# Substitution analysis of a minibinder against 2-iminobutanoate/2-iminopropanoate deaminase

A tyrosine on a loop near the N terminus stands out in the site examined on the target, 2-iminobutanoate/2-iminopropanoate deaminase. The site also takes in several β-strands and the hydrophobic faces of neighboring helices. Nothing was measured in the laboratory: all structures and outcomes were computational predictions.

Target sequence: MSSLIKKVISTVKAPGAIGPYSQAVLVDRTIYISGQIGMDPSSGQLVPGGVVEEAKQALTNMGEILKAAGCDFTNVVKTTVLLADINDFGTVNEIYKQYFRSDFPARAAYQVAALPKVSTLEND

Starting 65-residue minibinder: MSIDEALSEVKKYMDKGDYKKANKVIQDFMENNDEEKVLEFKSYLALLLLQYSPVYFEVVVKLDQ

In silico complex, binder last:
Amino acid sequence: MSSLIKKVISTVKAPGAIGPYSQAVLVDRTIYISGQIGMDPSSGQLVPGGVVEEAKQALTNMGEILKAAGCDFTNVVKTTVLLADINDFGTVNEIYKQYFRSDFPARAAYQVAALPKVSTLEND
Amino acid sequence: MSIDEALSEVKKYMDKGDYKKANKVIQDFMENNDEEKVLEFKSYLALLLLQYSPVYFEVVVKLDQ
């Protein structure tokens, strides 16, 4: 008999010590990290400075969760980036490239939450 | 607690700037509900959080690569 083992991964250097904003679960050699927004893990507050500083903080938090799992950004096989404003795409992409620097192993996928009336996007 | 009730509680704390309590609601929901309900909750949660943050990241890692 075998069962899937679910292991929650956390670190004090990321919101993971606080919960689901740093949800990282290990299932069968795959780690799913979700909920990374620009929250300062020590204060529990969103960082000032707009999309630039919030993206940097979110990716820093991601890096600490990866480190706690014994890996780094080069081990990432899929990314999902959701934007509140599509006009931030270029800015966020330039920051993203500072963390995902390999030309080959990672494929980024961008999804945009743009329109409240589009049925393919979940509305509040 | 239903998905709608949990999302409403998260929104309440996010509006107050009490992100630690918002996190607590999220964590409690995910720990006390089955995987299918948690996945549904997460999809709505991502949209809710984008009302407060301009960007949201998720990644998948393979350990034996």

In the starting model, binder helices 2 and 3 lay mainly against target loops. Binder residues 55–62 formed a strand whose backbone paired with the target around Ile31–Gln36 on one side and Val77–Leu82 on the other. Each candidate was made from, and compared with, the best design up to that point, termed the parent.

## 1. Phe57Trp and Asp64Pro

The affinity of Phe57Trp/Asp64Pro was estimated to be lower than the parent's. Binder Phe57 had rested among target Ala55, Ala58, Leu59 and Val81, while binder Asp64 only grazed target Arg29. The candidate could not be placed reliably on the target. Crowding by the indole and backbone restriction by proline were both possible causes.

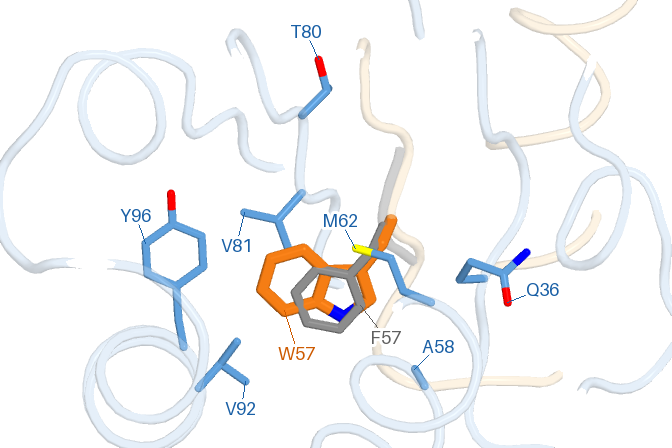
Phe57Trp, with the old side chain in gray, the new one in orange, and target residues including Ala58, Val81 and Tyr96 in blue. Here and below, any dashes link polar atoms that lie close in one sampled model; the discussion ignores those that don't recur across predictions.

## 2. Val60Trp

Val60Trp diminished predicted binding. In the binder strand, Val60 had contacted target Tyr32, Val77 and Lys78, sharing backbone hydrogen bonds with the latter two. No dependable complex emerged for tryptophan, which may have been too bulky for this closely paired stretch.

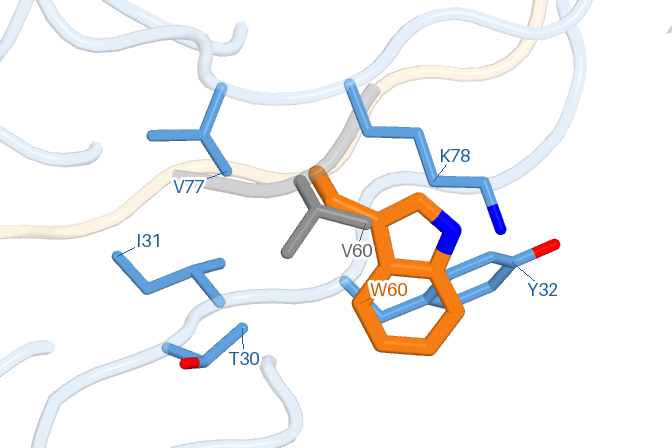
Val60Trp beside target Tyr32, Val77 and Lys78.

## 3. Ser53Tyr and Val59Trp

Ser53Tyr/Val59Trp was predicted to be strongly detrimental to binding. Ser53, in the binder loop preceding the strand, had touched target Ile37, and binder Val59 had fitted against target Ile33, Met62, Val76 and Thr79. The new binding mode was uncertain, but either aromatic ring could have overfilled a space suited to a small residue.

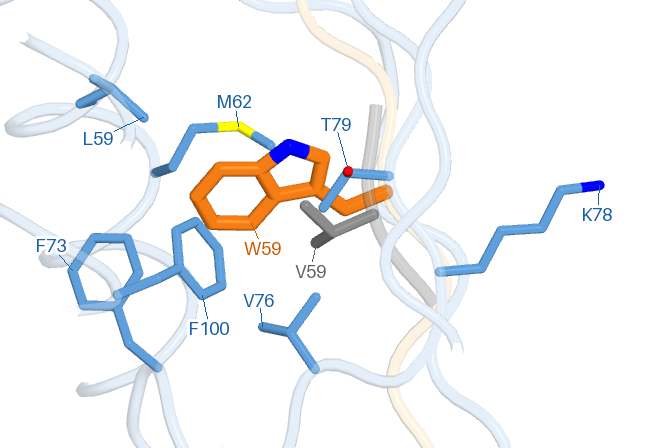
Val59Trp among target Met62, Val76, Thr79 and Phe100.

## 4. Pro54Leu and Phe57Ala

Estimated affinity for Pro54Leu/Phe57Ala fell below that of the parent. Binder Pro54 had met target Val51 and Glu54 at the entrance to the strand. Although no trustworthy arrangement was obtained, alanine presumably left the hydrophobic pocket of binder Phe57 underfilled, and losing proline may have loosened the loop.

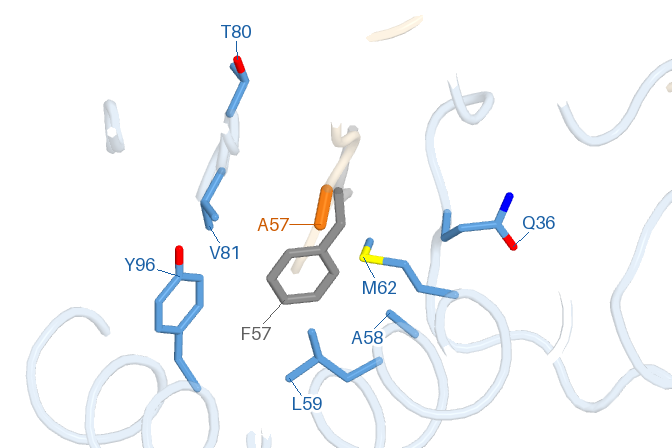
Phe57Ala with target Ala58, Leu59 and Val81.

## 5. Phe57Leu

With Phe57Leu alone, modelled binding was diminished. The position of the bound candidate remained unresolved. Because leucine is also hydrophobic, the result suggested that the pocket between the target's Ala55–Leu59 helical segment and Val81 preferred the size or flat shape of a phenyl ring.

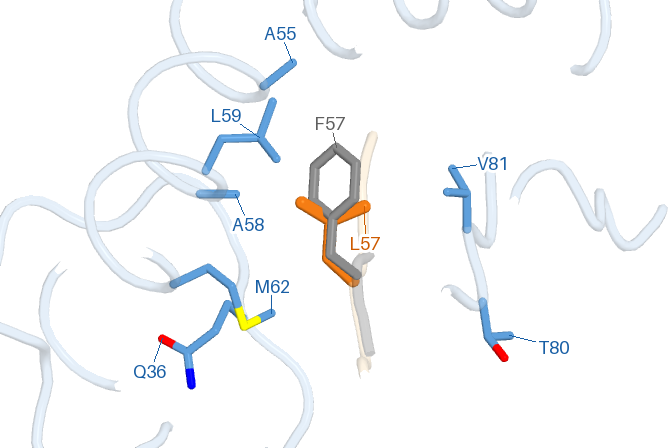
Phe57Leu with target Ala55, Ala58, Leu59 and Val81.

## 6. Phe57Arg and Val61Leu

For predicted binding, Phe57Arg/Val61Leu was highly detrimental. Binder Val61 had paired with the backbone of target Ile31 and contacted target Asn75 and Val76. New contacts could not be assigned with confidence. Burying a charge in the nonpolar pocket at binder position 57 was a likely penalty, although the longer leucine may have contributed.

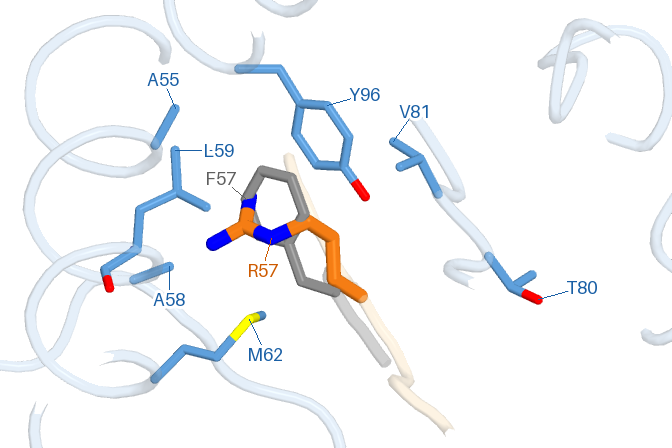
Phe57Arg among target Ala55, Leu59, Met62 and Val81.

## 7. Asn23Tyr and Glu58Phe

The Asn23Tyr/Glu58Phe candidate had a far lower estimated affinity than the parent. Asn23, on binder helix 2, had touched target Ile18 and Pro20. Binder Glu58 had lain against target Ser34 and paired with the backbone of target Thr80. Both substitutions exchanged polar groups for large rings, but without a credible complex the cause stayed open. The starting design remained the parent.

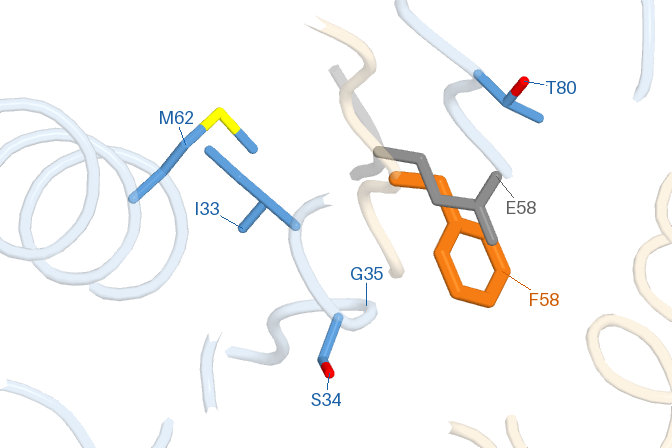
Glu58Phe near target Ser34, Gly35 and Thr80.

## 8. Tyr19Gln

Tyr19Gln enhanced predicted binding and was carried forward. On binder helix 2, the tyrosine had leaned on target Met39, Gly44, Gln45 and Leu46, whereas glutamine hydrogen-bonded to the backbone of that leucine. The binder shifted, and its Asn23 left target Pro20 and formed hydrogen bonds with target Gln45. Binder Ile26 and Leu49 also parted from target Tyr21. Polar pairing with the target's Gln45–Leu46 loop apparently outweighed the lost packing.

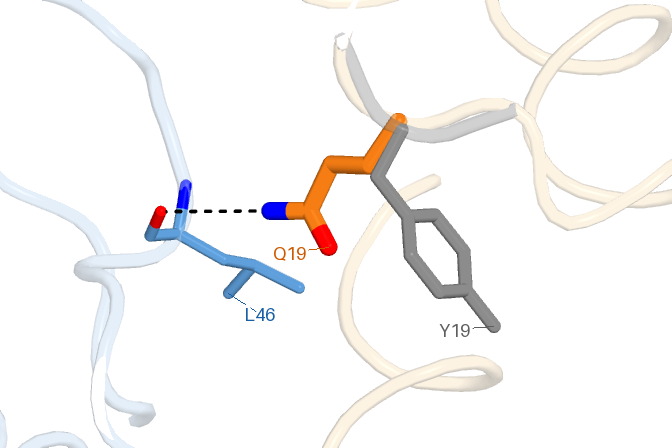
Tyr19Gln beside target Leu46, with the old binder superimposed on the new pose.

## 9. Tyr56Phe and Val60Ser

Tyr56Phe/Val60Ser was detrimental to computed binding. At binder position 56, phenylalanine kept contact with target Gly35 and Leu82 but lost Ile37 and Leu115. Binder Ser60 gave up the valine's packing against target Tyr32, Val77 and Lys78. Backbone pairing survived at both positions, pointing to reduced side-chain packing as a probable cause.

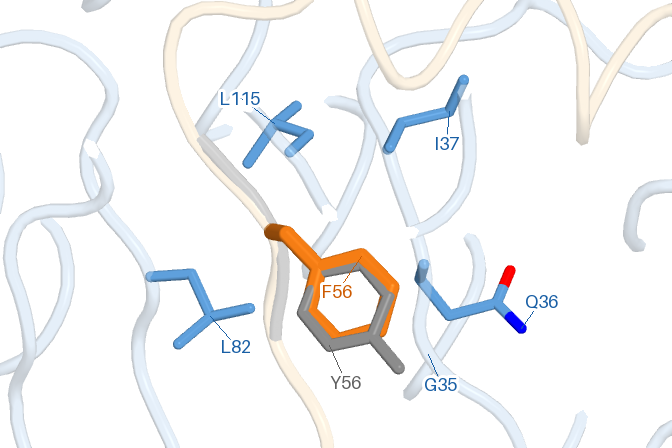
Tyr56Phe with target Gly35, Ile37, Leu82 and Leu115.

## 10. Leu50Phe

The affinity of Leu50Phe was estimated to be below the parent's. On binder helix 3, leucine had contacted target Leu115 and Pro116, while the ring instead met target Gly35, Ile37 and Val118. Binder Asn23 also lost a hydrogen bond to target Gln45, so accommodating the ring may have disturbed the neighboring helix.

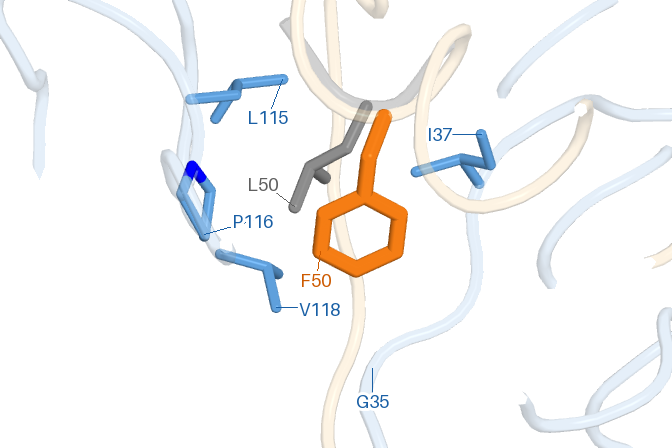
Leu50Phe among target Ile37, Leu115, Pro116 and Val118.

## 11. Glu58Asn and Lys62Leu

Predicted binding was diminished in Glu58Asn/Lys62Leu. Binder Asn58 retained backbone pairing with target Thr80. At the end of the binder strand, Leu62 still touched target Val77 but lacked the lysine's hydrogen bond to target Thr30 and its backbone pairing with target Asn75. These polar losses offered one explanation, although binder helix 3 also rearranged its contacts and neither substitution was tested alone.

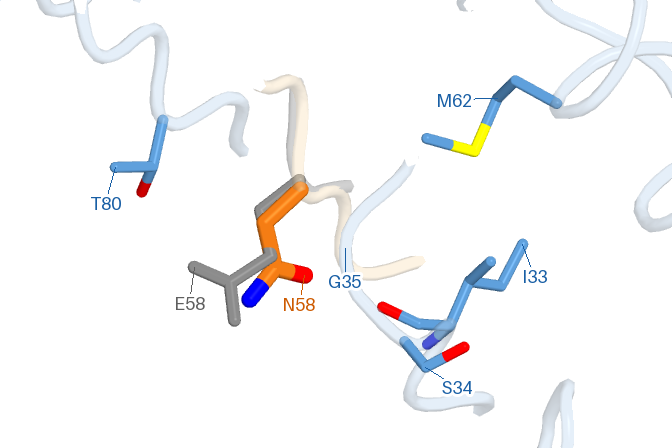
Glu58Asn near target Ser34 and Thr80.

## 12. Ala46Ser and Val60Thr

Ala46Ser/Val60Thr was about neutral for predicted binding and was not retained. On binder helix 3, Ser46 kept the alanine's contact with target Met39 and added a hydrogen bond to target Tyr21. Binder Thr60, β-branched like valine, preserved backbone pairing and contact with target Tyr32 but no longer packed against target Val77 and Lys78. Gains and losses may have cancelled.

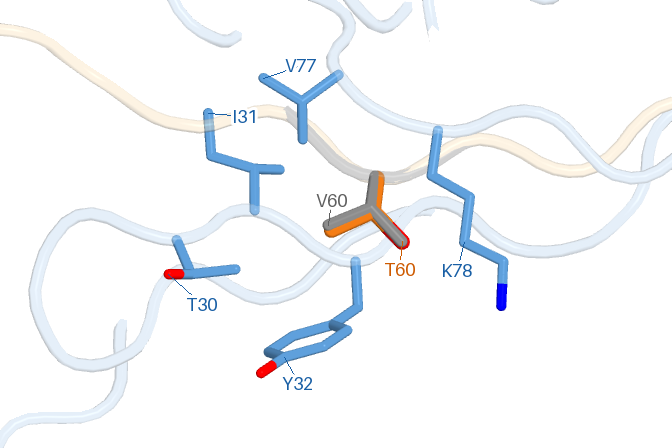
Val60Thr beside target Tyr32, Val77 and Lys78.

## 13. Leu47Arg and Val61Ala

The estimated affinity of Leu47Arg/Val61Ala exceeded the parent's, and both substitutions were carried forward. On binder helix 3, Leu47 had touched target Tyr21, whereas arginine lay along target Ile18 and Gly19. Binder Ala61 maintained the valine's contacts with target Ile31, Asn75 and Val76.

Nearby, binder Lys62 gained a backbone hydrogen bond to target Asn75 and binder Leu63 reached target Leu26, although helix 3 lost some packing. A smaller residue at position 61 may have let the strand's end settle more closely, but its effect could not be separated from the arginine's.

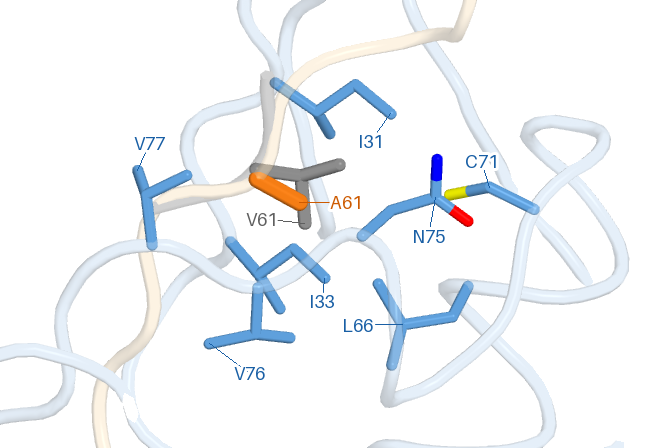
Val61Ala with target Ile31, Asn75 and Val76.

## 14. Asp64Glu

Asp64Glu sharply diminished modelled binding. In the parent's C-terminal tail, Asp64 had hydrogen-bonded to target Asn75 through its side chain and to target Arg29 through its backbone. Glutamate lost these bonds and merely brushed the asparagine, despite new binder contacts elsewhere with target Thr30 and Val118. Since charge was unchanged, the extra methylene probably spoiled the hydrogen-bond geometry.

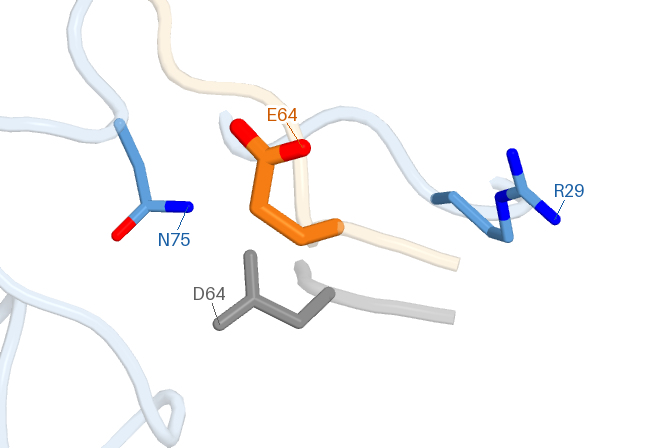
Asp64Glu with target Arg29 and Asn75.

## 15. Lys62Val

Lys62Val was predicted to be roughly neutral for binding, and the parent was kept. Valine preserved the lysine's backbone hydrogen bonds to target Asn75 and its contact with target Val77, while also touching target Arg29. In this parent, the position appeared to depend more on its backbone than on a positive charge.

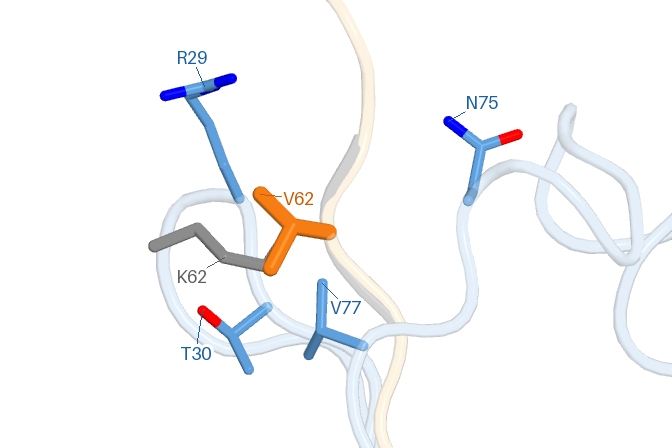
Lys62Val near target Arg29, Asn75 and Val77.

## 16. Pro54Ile and Lys62Leu

Affinity was estimated to be lower for Pro54Ile/Lys62Leu than for the parent. Binder Ile54 kept the proline's interactions, adding packing against target Gly50 and Ala84 and a backbone hydrogen bond to target Glu54. Binder Leu62 retained the bonds to target Asn75 and also touched target Thr30. The contacts did not explain the decline, though loss of proline's rigidity was one possibility.

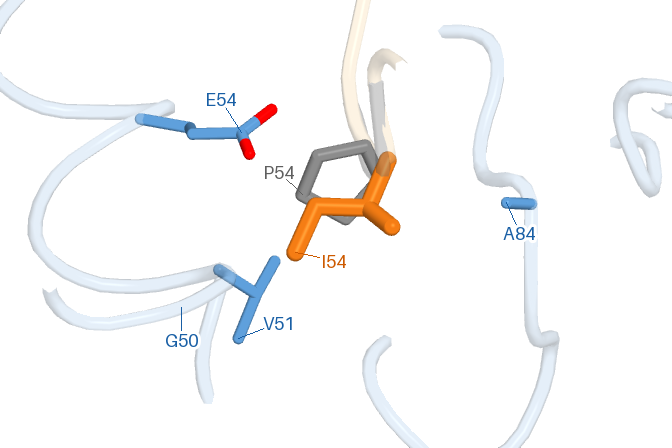
Pro54Ile with target Gly50, Val51, Glu54 and Ala84.

## 17. Gln19Arg and Tyr56Thr

Gln19Arg/Tyr56Thr enhanced predicted binding, and the candidate became the parent. Binder Arg19 replaced the glutamine's hydrogen bond to target Leu46 with packing against that residue and a salt bridge to target Glu54. Binder Thr56 maintained the tyrosine's contacts with target Gly35, Ile37 and Leu82, including backbone pairing. Binder helix 3 also gained contacts with target Ile18 and Gly44. The charge pair and threonine's preference for β-strands were both plausible contributors, but neither was isolated.

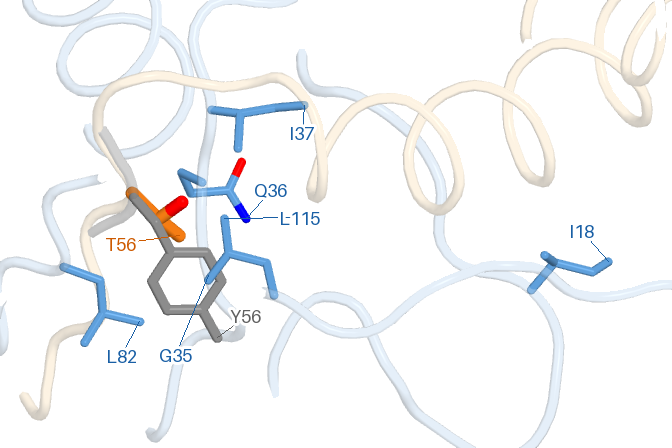
Tyr56Thr with target Gly35, Ile37 and Leu82.

## 18. Gln51Ile and Ser53Ile

Gln51Ile/Ser53Ile was severely detrimental to predicted binding. Position 51, on binder helix 3, only skimmed the target's Leu115–Lys117 loop before and after substitution. Binder Ile53 kept the serine's contact with target Ile37 and extended to target Leu46, while binder Asn23 and Ile26 lost packing against the target's Gly44–Gln45 segment. Added bulk at position 53 may have wedged this loop away from helix 2. That would fit candidate 3, although both candidates carried a second substitution.

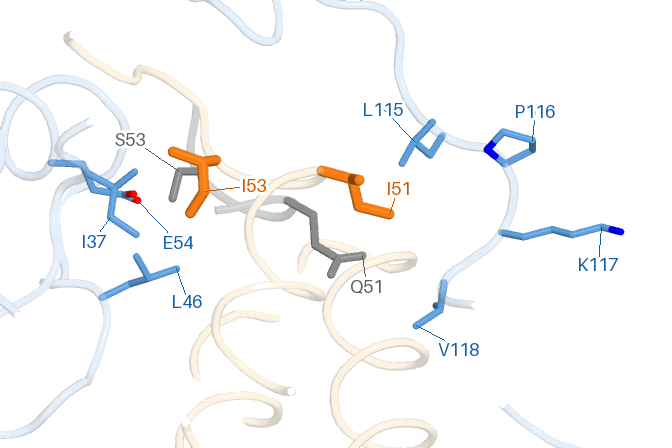
Ser53Ile and Gln51Ile with target Ile37, Leu46, Leu115 and Lys117.

## Final design and preferences of the target

Candidate 17 was the best design overall, with predicted binding far better than that of the start and a confidently modelled interface. Its net substitutions were Tyr19Arg, Leu47Arg, Tyr56Thr and Val61Ala.

Final sequence: MSIDEALSEVKKYMDKGDRKKANKVIQDFMENNDEEKVLEFKSYLARLLLQYSPVTFEVVAKLDQ

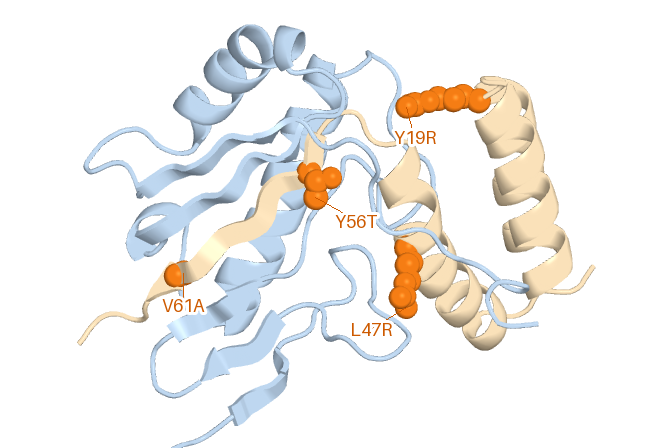
The final complex, with the target in pale blue, the binder in pale orange, and side chains that differ from the start as orange spheres.

The predictions favored a binder strand paired with the target backbone along both edges and carrying closely fitted hydrophobic side chains. Binder Val55, Phe57 and Val59 faced the target's helices, and every candidate that replaced Phe57 fared worse. Position 60 suited a small β-branched residue. Compact Thr56 and Ala61 were sufficient to maintain their contacts, although each arrived with another substitution.

Around the strand, the favored binder kept a small Ser53, a rigid Pro54 and a short Asp64 hydrogen-bonded to target Asn75. Position 62 accepted lysine or valine with its backbone bonds intact. On the binder helices, position 19 suited a long polar side chain able to reach target Leu46 or Glu54, Asn23 lay against target Gln45, Arg47 ended up against target Tyr21, and leucine was preferred to phenylalanine at position 50.

The predictions argued most directly against tryptophan at binder position 60, leucine at 57 and glutamate at 64. Paired substitutions also suggested avoiding a buried charge at 57 and added bulk at 23, 53, 58 and 59.